Researcher: The target is a DUF6507 family protein from an unclassified Arthrobacter.

Target sequence: MSLNGWNIDTAAMQGILSEVGTGTETLTLEQGSLRGAMEAAAGSVNSALIAGALAEIHDQYLAPLVASAAQRAGRVKDQTGLAVQAYIDGDQSMADTANRHASTPAPSVEPKPQMEPVE

Starting binder: SLESLLEAVKEMKKIFQKTEEQVEKYGPDGDELEKGFDFHEKFFDFLEDAIEDDIEDDDDDDDDEYAGVEKYLQELKKAFPSAKFAALLN

In silico complex, binder last:
């Protein structure tokens, strides 16, 4: 099925979704790589104090930071995917609703009033 | 060994820098994440420097091979309570 501008916009949006998806997968892999690197560091020394400190810093600070970044990127991927899927479906009312949600960043400071979609 | 530890710490730093780059390129706006990444990058830099200082110390005390790094980590661990850790960010 091909529509005039829809297919061109759809291909570009799917490319953006693929790049966001690749980025989120990379962040997930980097969580495991960071843990592996910490374990290698801990295993490279004869000091239980150094190994314990490295593990504590990883478990309490490094891993939670990377995990938070991965979860936030996953939420962006999911919102982008909803907007792209609504565009692909060609339903203008559903596309407008999903697009408004995806194009409105979720600031952590103040939520904006949403427009009423039911009207 | 200290050299093996240094290489492992450099690898952790490299992974951490890659993670930061991915967040900047493809992730959400990362105001608090960017501050967290910057702080931990400085932590890796200080740790790397402590290891390098121990490597370059010619005192060759076998019992003290890790003494500088252990001292640094012990002092950091004492400061790790969230209030003291937050002070290191400043």
């Amino acid at each position: 099925m091909s529509l005039n501008g829809w297919n061109i916009d759809t291909a570009a949006m799917q490319g953006i979704l693929s790049e966001v998806g690749t980025g989120t997968e990379t962040l997930t892999l980097e969580q495991g790589s960071l843990r592996g690197a910490m374990e290698a560091a801990a295993g490279s020394v004869n000091s239980a104090l150094i190994a314990g400190a490295l593990a504590e810093i990883h478990d309490q600070y490094l891993a939670p930071l990377v995990a938070s970044a991965a979860q936030r990127a996953g939420r962006v991927k999911d919102q982008t995917g909803l907007a792209v899927q609504a565009y692909i479906d060609g339903d203008q009312s559903m596309a407008d609703t999903a697009n408004r949600h995806a194009s409105t960043p979720a600031p952590s400071v103040e939520p904006k009033p949403q427009m009423e979609p039911v009207e | 060994s200290l050299e093996s530890l240094l290489e492992a710490v450099k690898e952790m730093k490299k992974i951490f820098q890659k993670t930061e780059e991915q967040v900047e390129k493809y992730g959400p706006d990362g105001d608090e994440l960017e501050k967290g990444f910057d702080f931990h990058e400085k932590f890796f830099d200080f740790l790397e420097d402590a290891i390098e200082d121990d490597i370059e110390d010619d005192d060759d005390d076998d019992d003290d091979e890790y003494a500088g790094v252990e001292k640094y980590l012990q002092e950091l661990k004492k400061a790790f309570p969230s209030a003291k850790f937050a002070a290191l960010l400043n």

Modeller: All structures and binding outcomes here are computed predictions, not measurements.

Researcher: The first trial is Phe37Trp, in the binder's second helix, where phenylalanine rests against target Leu65 and Ala69. Does it make the binder bind better?

Modeller: No, predicted binding stays about the same. The tryptophan variant has no reliable pose, so its contacts cannot explain why. The starting design remains the reference.

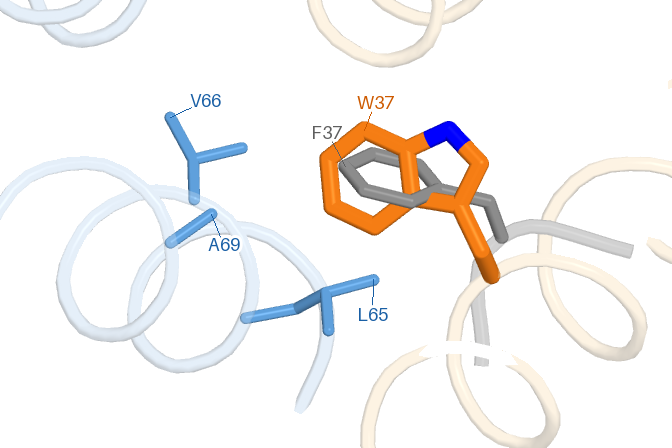
Phe37Trp beside target Leu65, Val66 and Ala69, with the old side chain gray, the new one orange and target residues blue. The close-ups each come from a single predicted structure, whose polar contacts are dashed; the discussion ignores those that don't recur across predictions.

Researcher: Binder Gly27, in the loop after the first helix, has no steady target contact. Does Gly27Leu improve or spoil binding?

Modeller: It improves predicted binding and becomes the reference. Leucine lies against target Arg72, probably covering the greasy stretch of that side chain. Binder Asp31 gains a salt bridge to the arginine, while Pro28 and Asp29 lose their contacts with it.

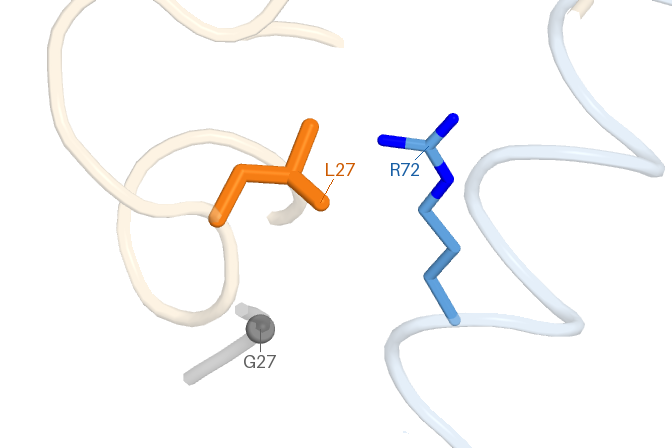
Gly27Leu beside target Arg72, with the old binder overlaid on the new pose.

Researcher: Next come Asp31Glu, Glu70Phe and Gln74Ile together. Asp31 makes that salt bridge. In the third helix, Glu70 hydrogen-bonds to target Ser47 and touches Leu49 and Ile50, while Gln74 touches Leu49. Is this bad news for binding?

Modeller: Yes, predicted binding suffers, so the reference stands. Phe70 keeps the hydrophobic contacts but cannot make the hydrogen bond, and neither Glu31 nor Ile74 holds onto the target. Any of these losses could contribute.

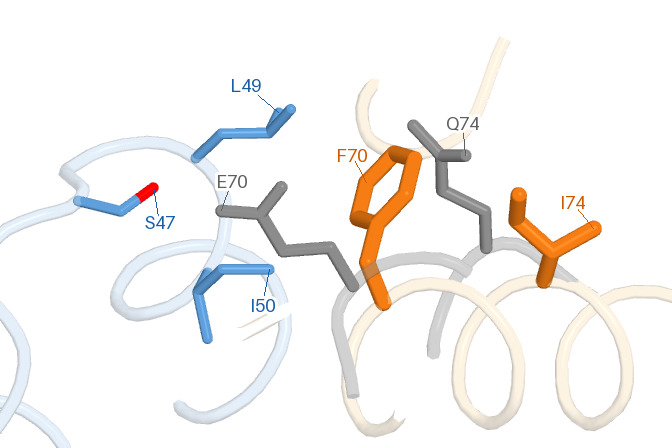
Glu70Phe and Gln74Ile near target Ser47, Leu49 and Ile50.

Researcher: Lys18, in the binder's first helix, only grazes target Glu30. Tell me whether Lys18Ser helps or harms.

Modeller: Neither, in the prediction, and the lysine stays. Serine hydrogen-bonds to Glu30, perhaps merely replacing one weak polar interaction with another.

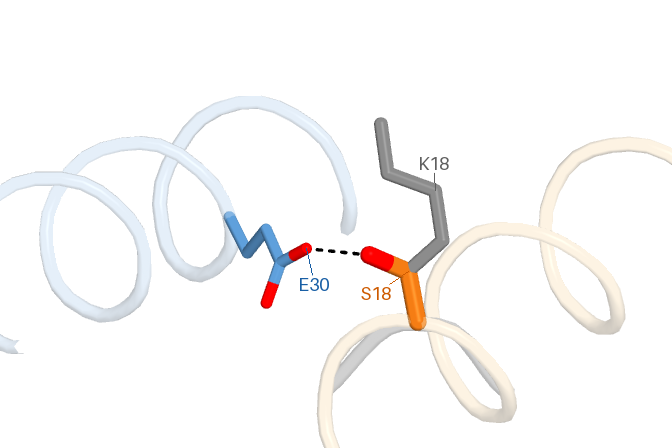
Lys18Ser beside target Glu30.

Researcher: Lys77, in the binder's third helix, forms a salt bridge with target Glu56. Does Lys77Val give better binding?

Modeller: Yes, predicted binding goes up, and this is the new reference. Valine meets target Ile57, and binder Leu5 reaches Ile50, although Asp31 also loses its salt bridge. Burying hydrophobic surface seems worth more here than pairing charges that water competes for.

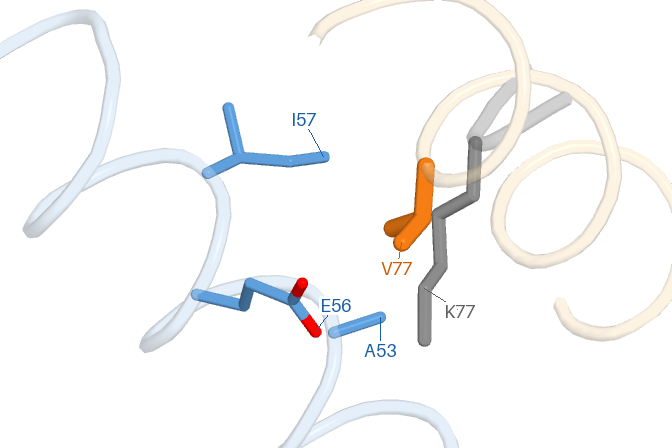
Lys77Val near target Ala53, Glu56 and Ile57.

Researcher: Now Leu47Phe, Val69Pro and Leu73Met. Leu47, in the second helix, brushes target Leu54. In the third, Val69 and Leu73 press on target Ile50, and Leu73 also on Ala53. Do these improve or spoil binding?

Modeller: They spoil predicted binding severely and are dropped. No dependable pose emerges. Proline is a suspect because it disrupts a helix's backbone hydrogen bonding, but the substitutions cannot be separated.

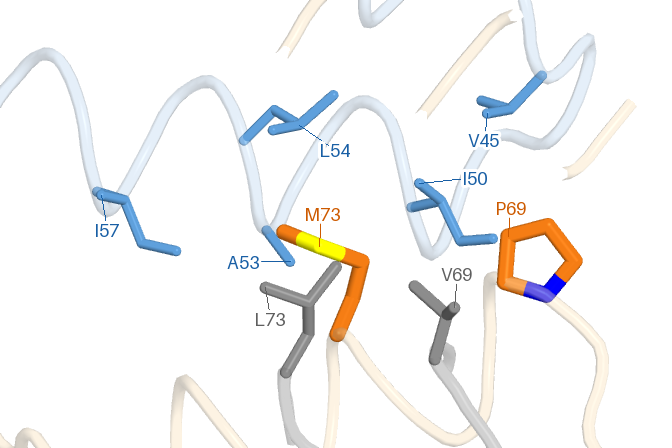
Leu73Met and Val69Pro near target Val45, Ile50, Ala53, Leu54 and Ile57.

Researcher: Ser1, at the binder's tip, makes a backbone-to-backbone hydrogen bond with target Ser44. Is Ser1Gly bad news?

Modeller: No, the prediction is neutral, and the reference is unchanged. Glycine makes the same bond, which needs no side chain.

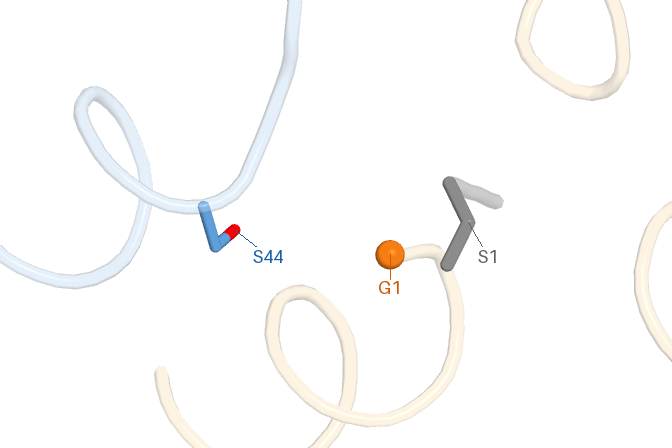
Ser1Gly beside target Ser44.

Researcher: Back to binder Leu73, against target Ile50 and Ala53. Does Leu73Tyr alone help or harm?

Modeller: It harms predicted binding greatly, so leucine stays. The pose becomes too uncertain to read contacts from. A rigid ring with a polar tip may not fit this hydrophobic spot.

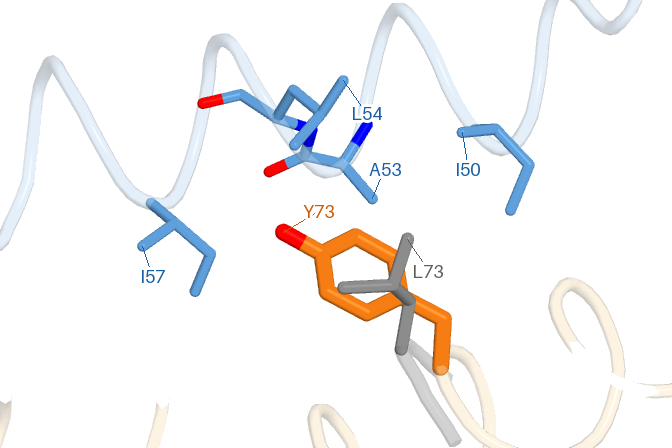
Leu73Tyr near target Ile50, Ala53, Leu54 and Ile57.

Researcher: This trial combines Tyr26Glu, Tyr66Met and Phe80Gln. Tyr26, in the first helix, touches target Glu19, Val20 and Gly23. Tyr66, in the third, covers target Val45 and Ile50, and Phe80, in a loop, meets target Tyr61. Is binding better?

Modeller: No, it is predicted to be worse, and none is kept. Met66 preserves its contacts, but Glu26 retains only Gly23, and Gln80 merely skims target Glu56, Gln60 and Tyr61. Replacing rings with polar groups plausibly costs packing, though no single substitution can be blamed.

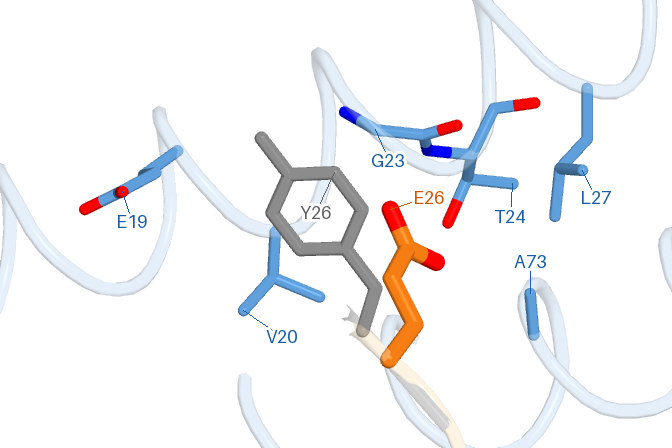
Tyr26Glu near target Glu19, Val20, Gly23, Thr24, Leu27 and Ala73.

Researcher: Binder Glu70 still bonds to target Ser47 and touches Leu49 and Ile50. Does Glu70Tyr by itself improve or spoil binding?

Modeller: It spoils predicted binding, so the reference holds. Tyrosine keeps the hydrophobic contacts without the hydrogen bond, and binder Gln74 loses target Leu49. A bulky neutral ring may suit this site less than an acidic side chain.

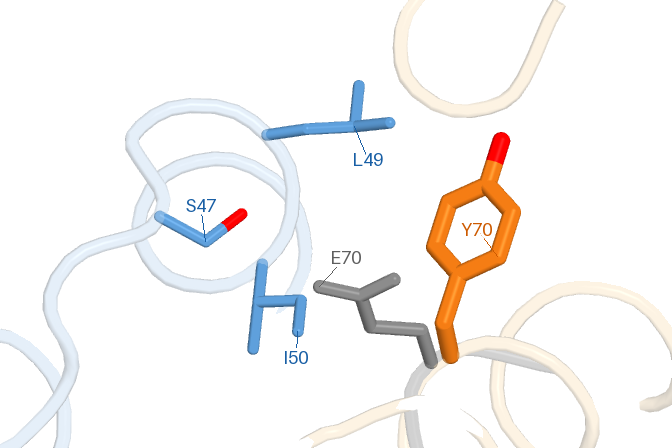
Glu70Tyr beside target Ser47, Leu49 and Ile50.

Researcher: Consider Thr19Ser, Tyr26Leu and His40Met. Thr19, in the first helix, hydrogen-bonds to target Glu30 and touches Leu27 and Val66. Tyr26 lies on target Glu19, Val20 and Gly23, and His40, in the second helix, on Tyr61 and Leu62. Bad news for binding?

Modeller: No, good news: predicted binding rises, and all three enter the reference. Ser19 still bonds to Glu30, and Met40 keeps histidine's partners. Leu26 now spans target Val20, Gly23, Leu27 and Ala73, and binder Val23 gains target Leu27 and Ala69. Closer hydrophobic packing is a plausible cause, but the credit is shared.

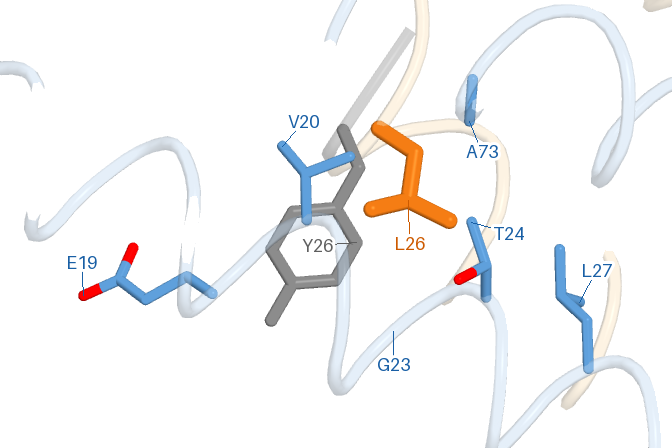
Tyr26Leu near target Glu19, Val20, Gly23, Thr24, Leu27 and Ala73.

Researcher: Gln22, in the binder's first helix, sits against target Thr26 and Leu27. Does Gln22Asn help or harm?

Modeller: Neither, by the prediction, so glutamine stays. The shorter amide loses Thr26 and hydrogen-bonds to target Glu30, while binder Ser19 loses its backbone bond there. The changes may cancel.

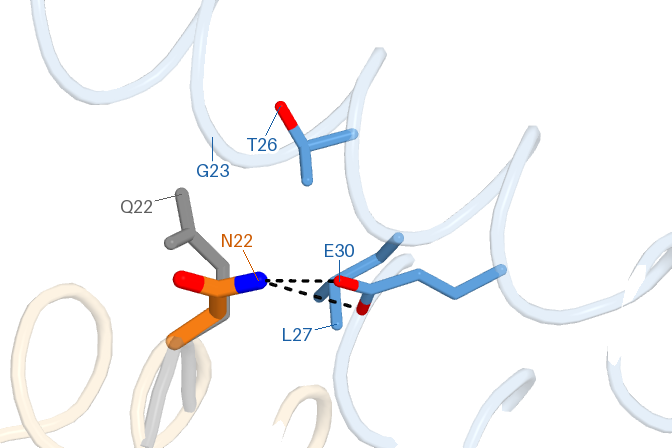
Gln22Asn near target Gly23, Thr26, Leu27 and Glu30.

Researcher: Does Glu70Asp, shortening the binder acid that meets target Ser47, Leu49 and Ile50, give better binding?

Modeller: No, predicted binding is about level, and glutamate stays. Aspartate touches only Ile50, so the Ser47 hydrogen bond appears dispensable. Charge or modest size may be what the aromatic replacements lack.

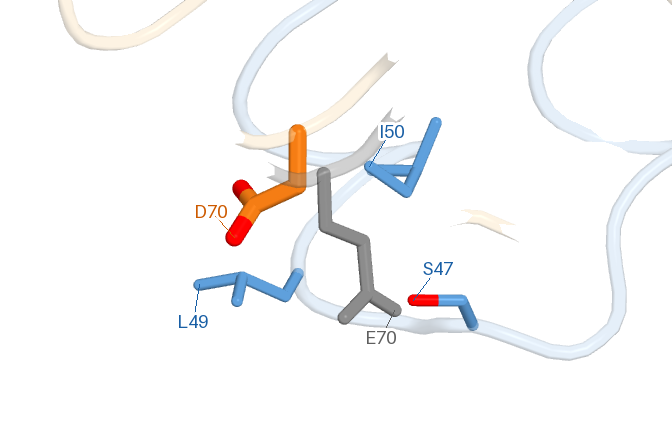
Glu70Asp near target Ser47, Leu49 and Ile50.

Researcher: Next are Leu27Tyr, Glu70Tyr and Phe85Tyr. Binder Leu27 lies on target Ala69, Arg72 and Ala73, Glu70 has the same partners as before, and Phe85, in the fourth helix, touches target Tyr61 and Leu65. Do they improve or spoil binding?

Modeller: They spoil predicted binding badly and are discarded. Tyr27 hydrogen-bonds to the backbone of target Ala69 and Ala73, but Tyr70 lacks the Ser47 bond and Tyr85 has no lasting contact. Glu70Tyr is already unfavorable alone, and the larger drop suggests that at least one other substitution adds to the cost.

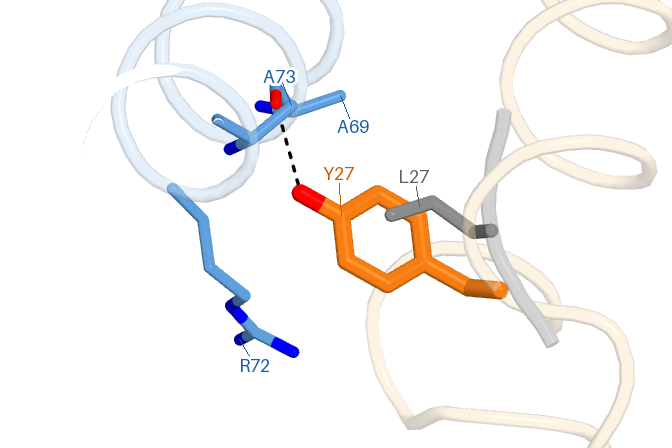
Leu27Tyr beside target Ala69, Arg72 and Ala73.

Researcher: Ile15, in the binder's first helix, contacts target Ser33 and Leu34. Is Ile15Val bad news?

Modeller: No, it is predicted to be neutral, and isoleucine stays. Valine reaches both residues, so the extra carbon apparently adds little.

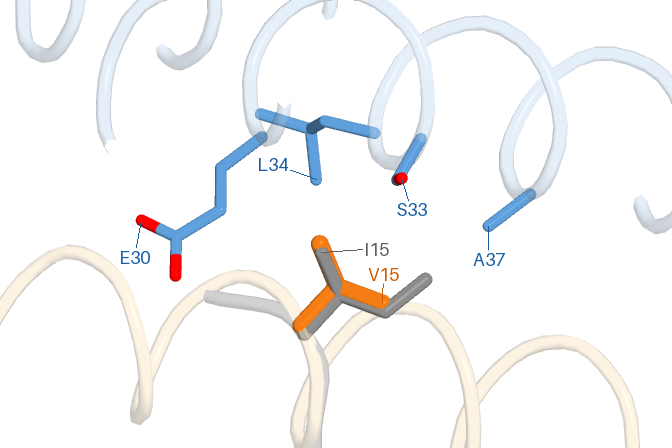
Ile15Val near target Glu30, Ser33, Leu34 and Ala37.

Researcher: Binder Phe80 rests on target Tyr61 and shares a backbone hydrogen bond with it. Does Phe80Ile help or harm?

Modeller: It helps predicted binding and joins the reference. Isoleucine stays against Tyr61 without the hydrogen bond, and binder Phe16 regains target Val66. The contacts don't clearly explain the gain, though a smaller hydrophobic group may seat more easily.

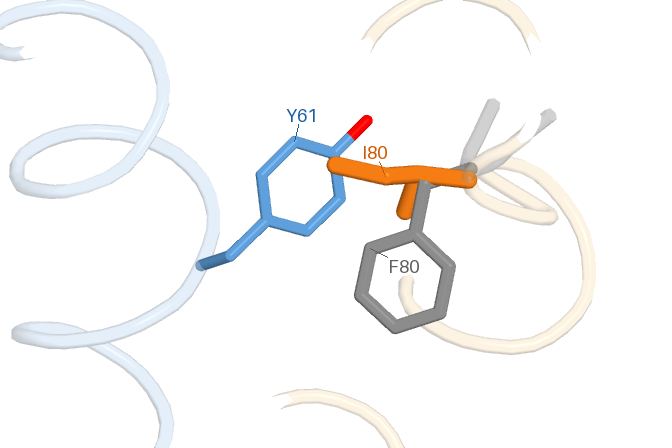
Phe80Ile beside target Tyr61.

Researcher: Phe44, in the binder's second helix, presses on target Leu62. Does Phe44Ala make binding better?

Modeller: No, predicted binding is far worse, so phenylalanine stays. Alanine falls short of the target, and binder Phe16 loses target Leu65 and Val66. Removing the ring probably leaves a cavity that loosens neighboring packing.

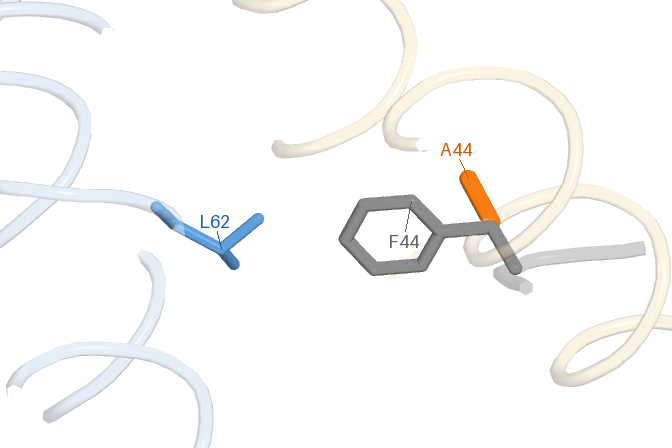
Phe44Ala beside target Leu62.

Researcher: Which design is best overall?

Modeller: The one carrying Thr19Ser, Tyr26Leu, Gly27Leu, His40Met, Lys77Val and Phe80Ile. It is predicted to bind far better than the start, with a confidently modelled interface.

Its sequence: SLESLLEAVKEMKKIFQKSEEQVEKLLPDGDELEKGFDFMEKFFDFLEDAIEDDIEDDDDDDDDEYAGVEKYLQELVKAIPSAKFAALLN

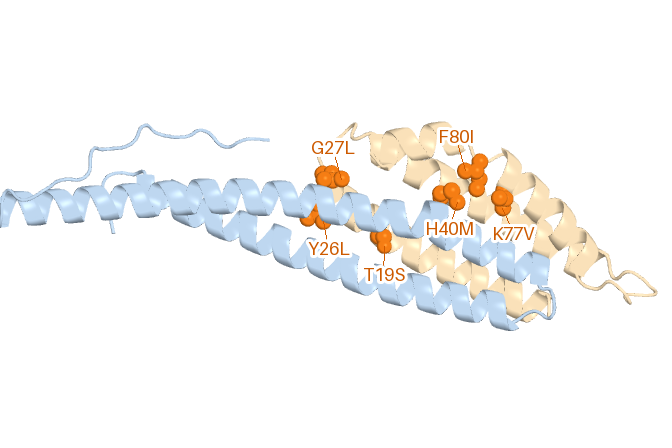
The final complex, with the target pale blue, the binder pale orange and side chains that differ from the start as orange spheres.

Researcher: What does this target want from a binder?

Modeller: The predictions favor well-fitted hydrophobic side chains along its helices. Binder Leu5, Tyr66, Val69 and Leu73 surround target Ile50. Phe16, Phe37, Met40 and Phe44 cover the stretch from target Tyr61 to Val66, with Phe44's bulk looking especially important. Aliphatic residues are favored at binder 27 against target Arg72, at 77 against Ile57 and at 80 against Tyr61. Leucine also appears to suit binder 26, though it only arrives alongside other substitutions.

Among polar contacts, binder Ser19 bonds to target Glu30 and Asp31 pairs with Arg72 in the final model, and position 70 does best with an acid. Extra hydrogen bonds alone bring no predicted gain. The predictions argue against tyrosine at 73, aromatic rings at 70, shrinking Phe44 to alanine and, less certainly, proline in the third helix or polar residues at 26 and 80.